# Swapping antibody residues against 3-demethylubiquinone-9 3-methyltransferase

The target, 3-demethylubiquinone-9 3-methyltransferase: MDSARVHNFTFNEAISFMVHCEMQEEIDYYWGKLSADPKAEQCGWLKDKYGLSWQIVPTVMEEMLRDRDKKRLARVTEAFLKMKKFDIEVLKKAYKGESGA

The starting antibody Fv, numbered sequentially along each chain: VH: DVQLQESGPSLVKPSQTLSLTCSVTGDSITSDAWSWIRKFPGNRLEYMGYVSFIDDAYYNPSLKSRISITRDTSKNQYYLDLNSVTTEDTATYYCANRRLRYWGQGTLVTVSA VL: DIVLTQSPATLSVTPGNSVSLSCRASQSIFFRLHWYQQKSHESPRLLIKFATQLVSGIPSRFSGSGSGTDFTLSINSVETEDFGMYFCQQYEGSIKTFGGGTKLEIK

Computed backbone of the complex, before any changes:
Amino acid sequence: MDSARVHNFTFNEAISFMVHCEMQEEIDYYWGKLSADPKAEQCGWLKDKYGLSWQIVPTVMEEMLRDRDKKRLARVTEAFLKMKKFDIEVLKKAYKGESGA
Amino acid sequence: DVQLQESGPSLVKPSQTLSLTCSVTGDSITSDAWSWIRKFPGNRLEYMGYVSFIDDAYYNPSLKSRISITRDTSKNQYYLDLNSVTTEDTATYYCANRRLRYWGQGTLVTVSA
Amino acid sequence: DIVLTQSPATLSVTPGNSVSLSCRASQSIFFRLHWYQQKSHESPRLLIKFATQLVSGIPSRFSGSGSGTDFTLSINSVETEDFGMYFCQQYEGSIKTFGGGTKLEIK
């Protein structure tokens, strides 16, 4: 934790809030309202103006990640590792094995 | 492009199992989660439950002991089984996707002695 | 379960006039509310998603507003094709629920 430096106590990614979203419109809403640091944007993570970390996660992605099919799981994992804000349609294409993955 | 169509009996006797099929075209059934909804006489809608991407089922607690929702990916179909029906189960039954964006046309099932 | 209360139960209107339909939730559902239209012998048709977002292909005379517990569907200059049932539906709770509906009929 970097909070021991001279002037600041800061949060880190070990402490975060999670928002589960059924639709892309919800993801876009929370991302637009909360994200304050473009450098912190990665794999559904964002950092707000108070330094708190958030994960904005599609419910469908959580379900996909419980799939026992290793090939589908690998494709979805590869797709989301490239994302900042999650895109549900891109995740679905990766799950199906389409070129958008 | 996604189309859903219900099929099954229009008349079921009390105490029997109501069994319906939803045929999905225009997309693979593995690409979404799939719901059953029913509309009672008097226009009351009830969400019954769904089967997920990974074949997990989730049910309305009011129906939990009587309901089963399953799928067959080889036929691109999913199913409703409602056990021990009574006349209160008379309704129009709809299949729909998870977000309730795409609906079938509905099928009236009458439960009568 | 989250209860959705729609009012009025029936709304009579002359085509060309504007109307508002109310949906009230028993607890906050944030923006997690959809509006549907269902005409006789048809399946429900999604009009508004996420409380305020017009669905592609739905006429712009339809709009949604509200958040939390109080939601409104507005129809500006009602057309004859708009008569039928209107339902709100929430997806905040563990089980989706629908309102009791509002019947929009010709005056």
């Amino acid at each position: 934790m970097d909070s021991a430096r001279v002037h600041n106590f800061t949060f880190n990614e070990a402490i975060s809030f999670m928002v589960h979203c059924e639709m892309q419109e919800e993801i876009d809403y929370y991302w637009g309202k909360l994200s304050a640091d473009p450098k912190a944007e990665q794999c559904g993570w964002l950092k707000d103006k108070y330094g708190l970390s958030w994960q904005i996660v599609p419910t469908v992605m959580e379900e996909m990640l419980r799939d026992r099919d290793k090939k589908r799981l690998a494709r979805v994992t590869e797709a989301f590792l490239k994302m900042k804000k999650f895109d549900i349609e891109v995740l679905k294409k990766a799950y199906k094995g389409e070129s958008g993955a | 492009d996604v189309q859903l169509q219900e099929s099954g009996p229009s008349l079921v006797k009390p105490s029997q199992t109501l069994s319906l099929t939803c045929s999905v075209t225009g997309d693979s059934i593995t690409s979404d989660a799939w719901s059953w909804i029913r509309k009672f006489p008097g226009n009351r809608l009830e969400y019954m439950g769904y089967v997920s991407f990974i074949d997990d089922a989730y049910y309305n607690p009011s129906l939990k002991s009587r309901i089963s929702i399953t799928r067959d990916t080889s036929k691109n179909q999913y199913y409703l089984d409602l056990n021990s029906v009574t006349t209160e189960d008379t309704a129009t039954y709809y299949c729909a996707n998870r977000r309730l964006r795409y609906w079938g046309q509905g099928t009236l099932v009458t439960v009568s002695a | 379960d989250i209860v959705l209360t729609q009012s009025p139960a029936t709304l009579s209107v002359t085509p060309g006039n504007s109307v508002s339909l109310s949906c009230r939730a028993s607890q906050s559902i944030f923006f997690r509310l959809h509006w549907y239209q269902q005409k006789s012998h048809e399946s429900p048709r999604l009009l508004i998603k996420f409380a305020t977002q017009l669905v592609s292909g739905i006429p712009s005379r339809f709009s949604g507003s509200g958040s939390g517990t109080d939601f409104t569907l507005s129809i500006n200059s009602v057309e004859t094709e708009d008569f039928g049932m209107y339902f709100c539906q929430q997806y905040e709770g563990s089980i989706k629920t629908f309102g009791g509906g509002t019947k929009l009929e010709i005056k």

All structures and outcomes here are computational predictions, not measurements.

## Round 1: VH F53->I

What happens when isoleucine replaces an aromatic ring in CDR-H2?

Result: The swap is predicted to stabilize the complex. Isoleucine keeps the ring's contacts with target V60, M64 and Y95 and adds a backbone hydrogen bond to Y95. A smaller hydrophobic side chain may let the loop settle closer. This becomes the parent sequence.

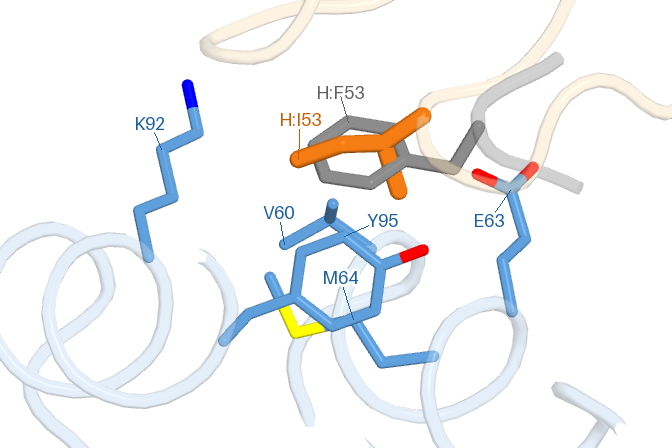
VH F53->I near target V60, M64 and Y95, with the old side chain gray, the new one orange and target residues blue. The close-ups each come from a single predicted structure, whose polar contacts are dashed; the description keeps to bonds found in a majority of the models.

## Round 2: VH S31->D

How does a negative charge fare in CDR-H1?

Result: Computed binding is essentially unchanged. Serine hydrogen-bonds to target K96; aspartate forms a salt bridge there and a backbone hydrogen bond to target K92. The cost of stripping water from the charge may offset these gains. Serine stays.

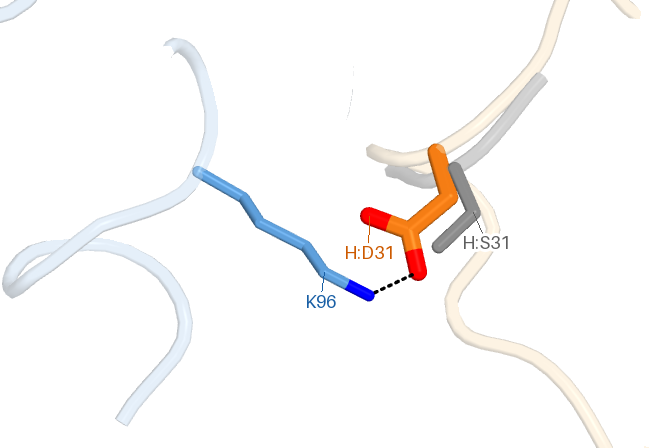
VH S31->D beside target K96.

## Round 3: VH I54->M

What about a longer, unbranched side chain in CDR-H2?

Result: Computed binding drops sharply. Methionine touches target E63, R66 and D67, as isoleucine does, but two hydrogen bonds disappear: VH S31 to target K96 and VH Y50 to target E63. Isoleucine's rigid, branched shape may help position the loop, and it stays.

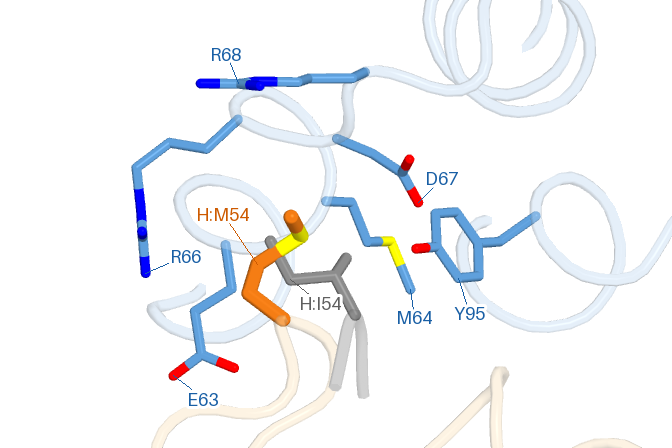
VH I54->M near target E63, R66 and D67.

## Round 4: VL K49->R

Can arginine stand in for a framework lysine?

Result: The complex is predicted to be less stable. Both residues touch target M23 and form a salt bridge with E25, but arginine loses the close packing against E25. Its broad tip may fit less well, so lysine remains.

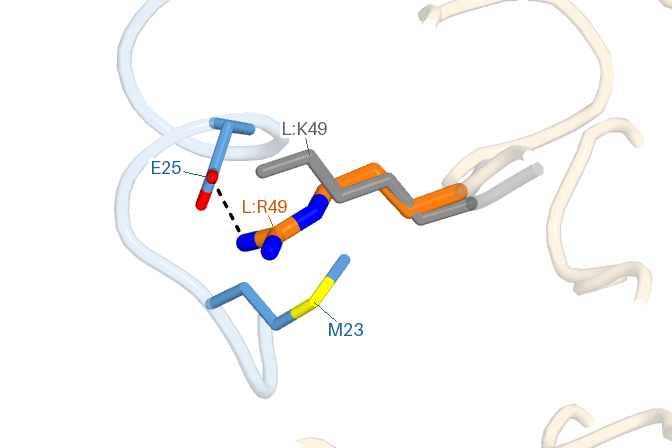
VL K49->R beside target M23 and E25.

## Round 5: VL Y91->F

What does removing a hydroxyl from CDR-L3 do?

Result: Computed binding goes down. Tyrosine rests against target E22 and E26 and hydrogen-bonds to E26. Phenylalanine keeps only the packing with E26, probably leaving that carboxylate short of a polar partner. The swap is dropped.

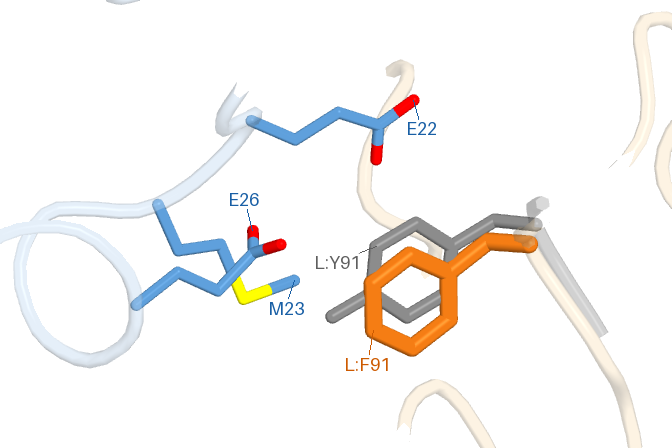
VL Y91->F near target E22, M23 and E26.

## Round 6: VL Y91->N

How does a small polar residue do here?

Result: It is predicted to destabilize the complex. Asparagine hydrogen-bonds to target E22 but gives up the ring's packing and the bond to E26, while VL H34 loses target M23. Polarity alone seems insufficient, and tyrosine stays.

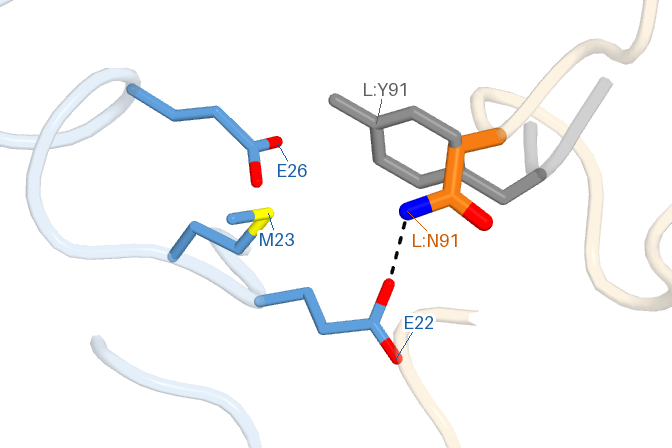
VL Y91->N near target E22, M23 and E26.

## Round 7: VH S52->N

What if a CDR-H2 serine grows into an amide?

Result: Computed binding goes up. Serine only grazes target E63, whereas asparagine sits against it, and VH I53 now reaches E63 too. The closer fit apparently outweighs losing the hydrogen bonds from VH S31 and VH Y50. The swap joins the parent sequence.

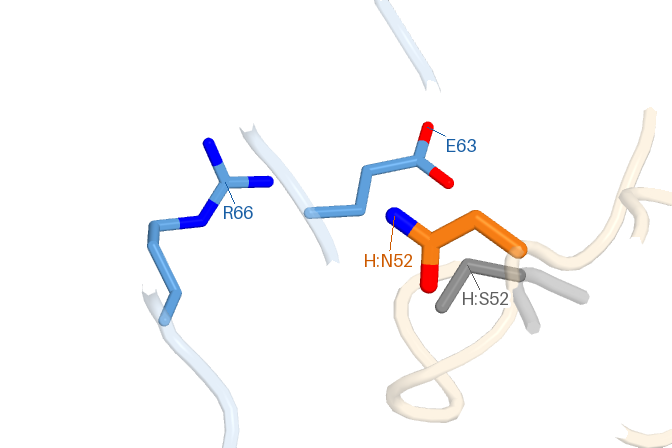
VH S52->N beside target E63 and R66.

## Round 8: VH D32->N

What follows from neutralizing a CDR-H1 aspartate?

Result: Predicted stability falls. Aspartate forms a salt bridge with target K92, which asparagine hardly reaches, and VH S31 also loses that lysine. The two side chains are similar in shape, so charge is the likely difference. Aspartate is kept.

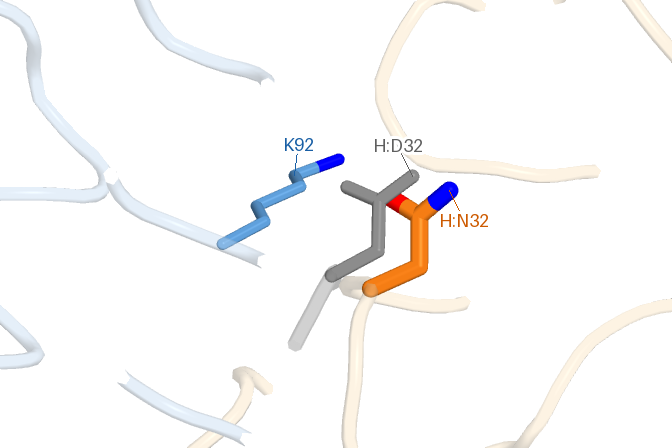
VH D32->N beside target K92.

## Round 9: VL Y91->W

How does a larger ring with a hydrogen-bond donor compare?

Result: Computed binding goes down. Tryptophan preserves tyrosine's contacts, including the bond to target E26, and adds M23. Across the interface, however, VH D32 loses its salt bridge with target K92 and VH I53 leaves target V60. The extra bulk may shift the antibody. Tyrosine remains.

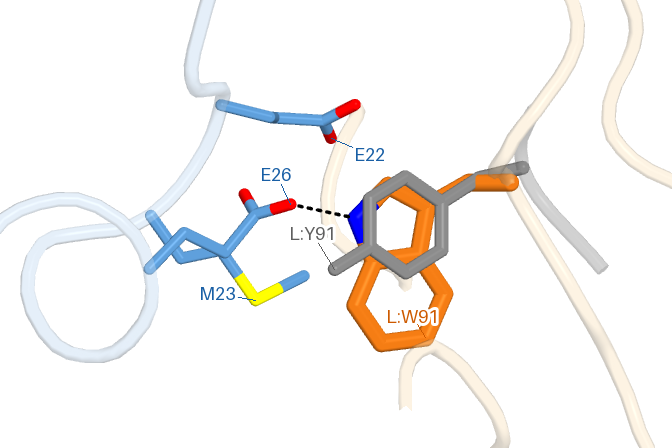
VL Y91->W near target E22, M23 and E26.

## Round 10: VH I53->P

What does proline do in CDR-H2?

Result: It is predicted to stabilize the complex. Proline gives up target V60 and M64, keeps E63 and Y95, and restores the backbone hydrogen bond to Y95 that the parent sequence had lost. VH T30 and VH S31 also close in on target Y95. Proline's compact, rigid ring may hold the loop in a favorable shape, and it is carried forward.

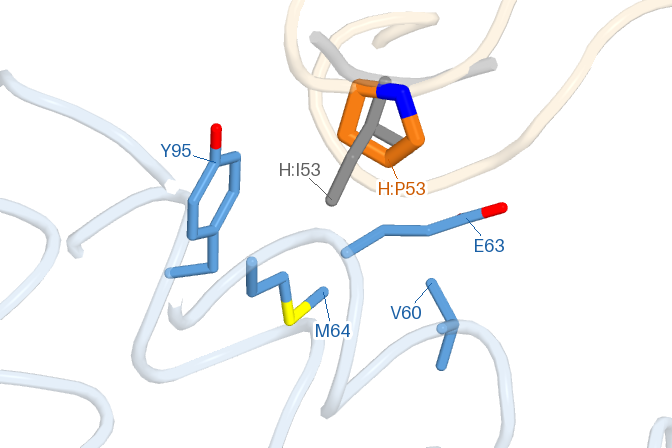
VH I53->P near target V60, E63, M64 and Y95.

## Round 11: VH I54->E

How does glutamate fare next to a target arginine?

Result: Computed binding falls steeply, and the model cannot place the antibody reliably, so new contacts are unknown. Isoleucine lies against target R66 and D67. Glutamate might disturb the loop's shape or be repelled by D67, but this is conjecture. Isoleucine stays.

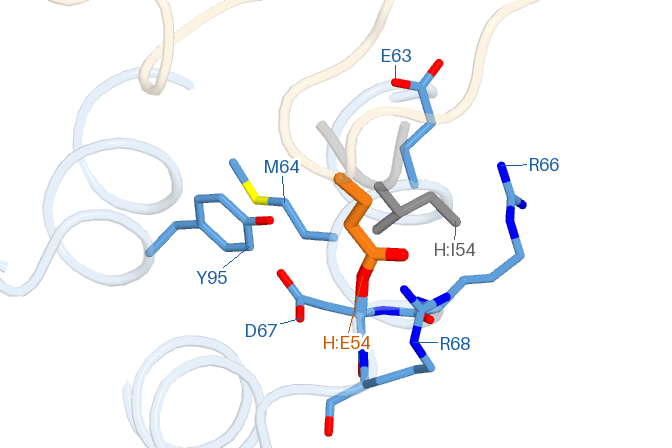
VH I54->E near target E63, R66 and D67.

## Round 12: VH S31->Y

What happens with an aromatic residue in CDR-H1?

Result: The swap is predicted to destabilize the complex greatly. Serine nestles among target K92, Y95 and K96; tyrosine keeps only the latter two. VH T30 and VH P53 also stop packing against target Y95. Since small aspartate was tolerated earlier, crowding is a plausible cause. Serine is retained.

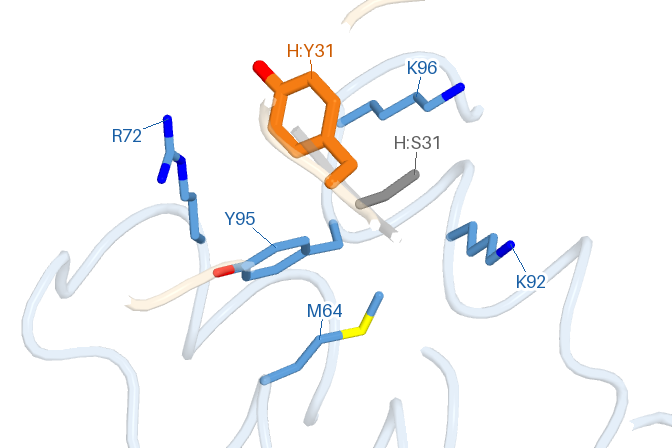
VH S31->Y near target K92, Y95 and K96.

## Round 13: VL R32->T

What if a CDR-L1 arginine becomes short and neutral?

Result: Computed binding drops sharply. Arginine forms a salt bridge with target E26 and hydrogen-bonds to the backbone of target H20. With threonine, both are gone and the antibody docks differently, placing this residue against target V60. Arginine likely anchors the orientation, and it stays.

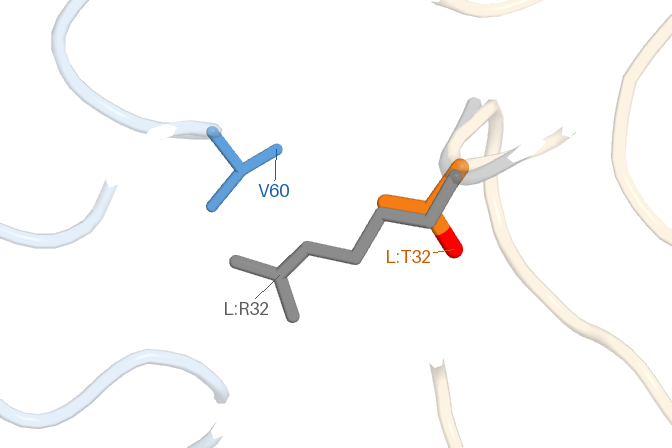
VL R32->T with target V60, the old binder overlaid on the new pose.

## Round 14: VH R99->L

How does trading charge for hydrophobicity in CDR-H3 work out?

Result: Predicted stability holds about level. Leucine keeps arginine's contact with target M23 and adds E22, but loses the salt bridge to E25. The new packing may balance the lost charge pair. The parent sequence keeps arginine.

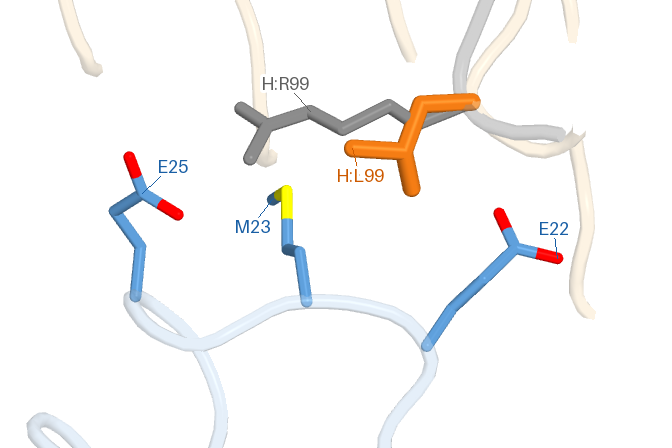
VH R99->L near target E22, M23 and E25.

## Round 15: VL Y91->F

How does phenylalanine do now that CDR-H2 carries asparagine and proline?

Result: Computed binding goes down a long way. Again, the contact with target E22 and the hydrogen bond to E26 vanish. VL R32 also loses the target H20 backbone, and VH R99 approaches the like-charged target K92. These wider shifts may explain the larger penalty. Tyrosine stays.

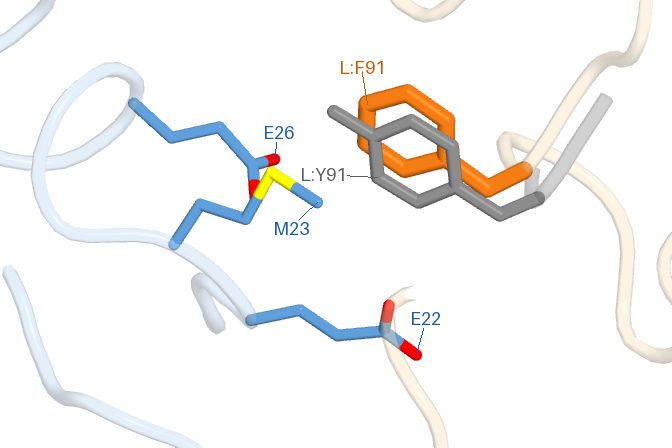
VL Y91->F near target E22, M23 and E26.

## Round 16: VH I54->M

What does methionine do with proline as its neighbor?

Result: The complex is predicted to be much less stable. Methionine keeps isoleucine's contacts with target R66 and D67, and only VH T30's contact with target Y95 is lost. That hardly explains so large a drop. Isoleucine remains.

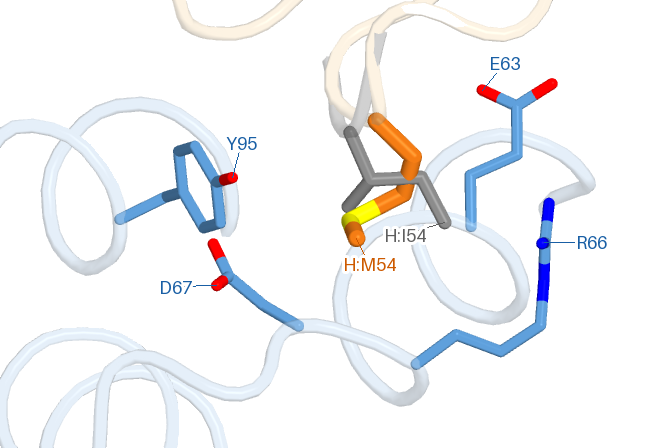
VH I54->M near target E63, R66, D67 and Y95.

## Round 17: VL K96->H

Can histidine take a lysine's place in CDR-L3?

Result: Computed binding plunges, and no trustworthy arrangement of the complex emerges. Lysine forms a salt bridge with target E22, which shorter, mostly neutral histidine probably cannot sustain. The swap is discarded.

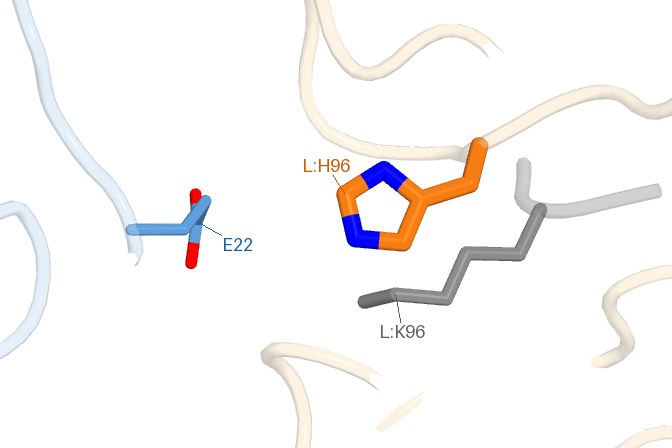
VL K96->H beside target E22.

## The final design: VH S52->N/F53->P

The best design comes from round 10. Its predicted binding is far stronger than the starting antibody's, and its interface is modelled with confidence.

Final sequence: VH: DVQLQESGPSLVKPSQTLSLTCSVTGDSITSDAWSWIRKFPGNRLEYMGYVNPIDDAYYNPSLKSRISITRDTSKNQYYLDLNSVTTEDTATYYCANRRLRYWGQGTLVTVSA VL: DIVLTQSPATLSVTPGNSVSLSCRASQSIFFRLHWYQQKSHESPRLLIKFATQLVSGIPSRFSGSGSGTDFTLSINSVETEDFGMYFCQQYEGSIKTFGGGTKLEIK

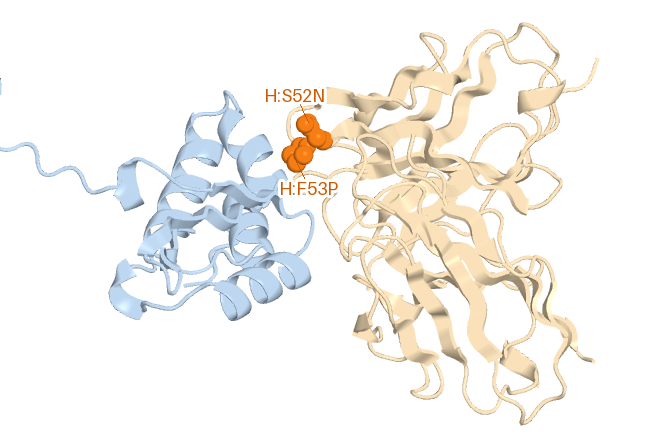
The final complex, with the target pale blue, the binder pale orange and side chains that differ from the start as orange spheres.

## What this target wants

At the target's acidic patch of E22, E25 and E26, the predictions favor long, positive side chains: VL K96, VL K49 and VL R32, respectively. VL 91 does best as tyrosine, a moderately sized ring that can hydrogen-bond. VH 99, beside target M23, accepts arginine or leucine.

Around target K92, Y95 and K96, the predictions favor a negative charge at VH 32 and a small residue at VH 31. CDR-H2 does best with asparagine at VH 52 against target E63, proline at VH 53 against target Y95, and isoleucine at VH 54 against target R66 and D67.

The models argue against bulk at VH 31, methionine or glutamate at VH 54, arginine at VL 49, and losing the charge at VH 32, VL 32 or VL 96. Even swaps that preserve their own contacts can lower computed binding, so watch the whole interface.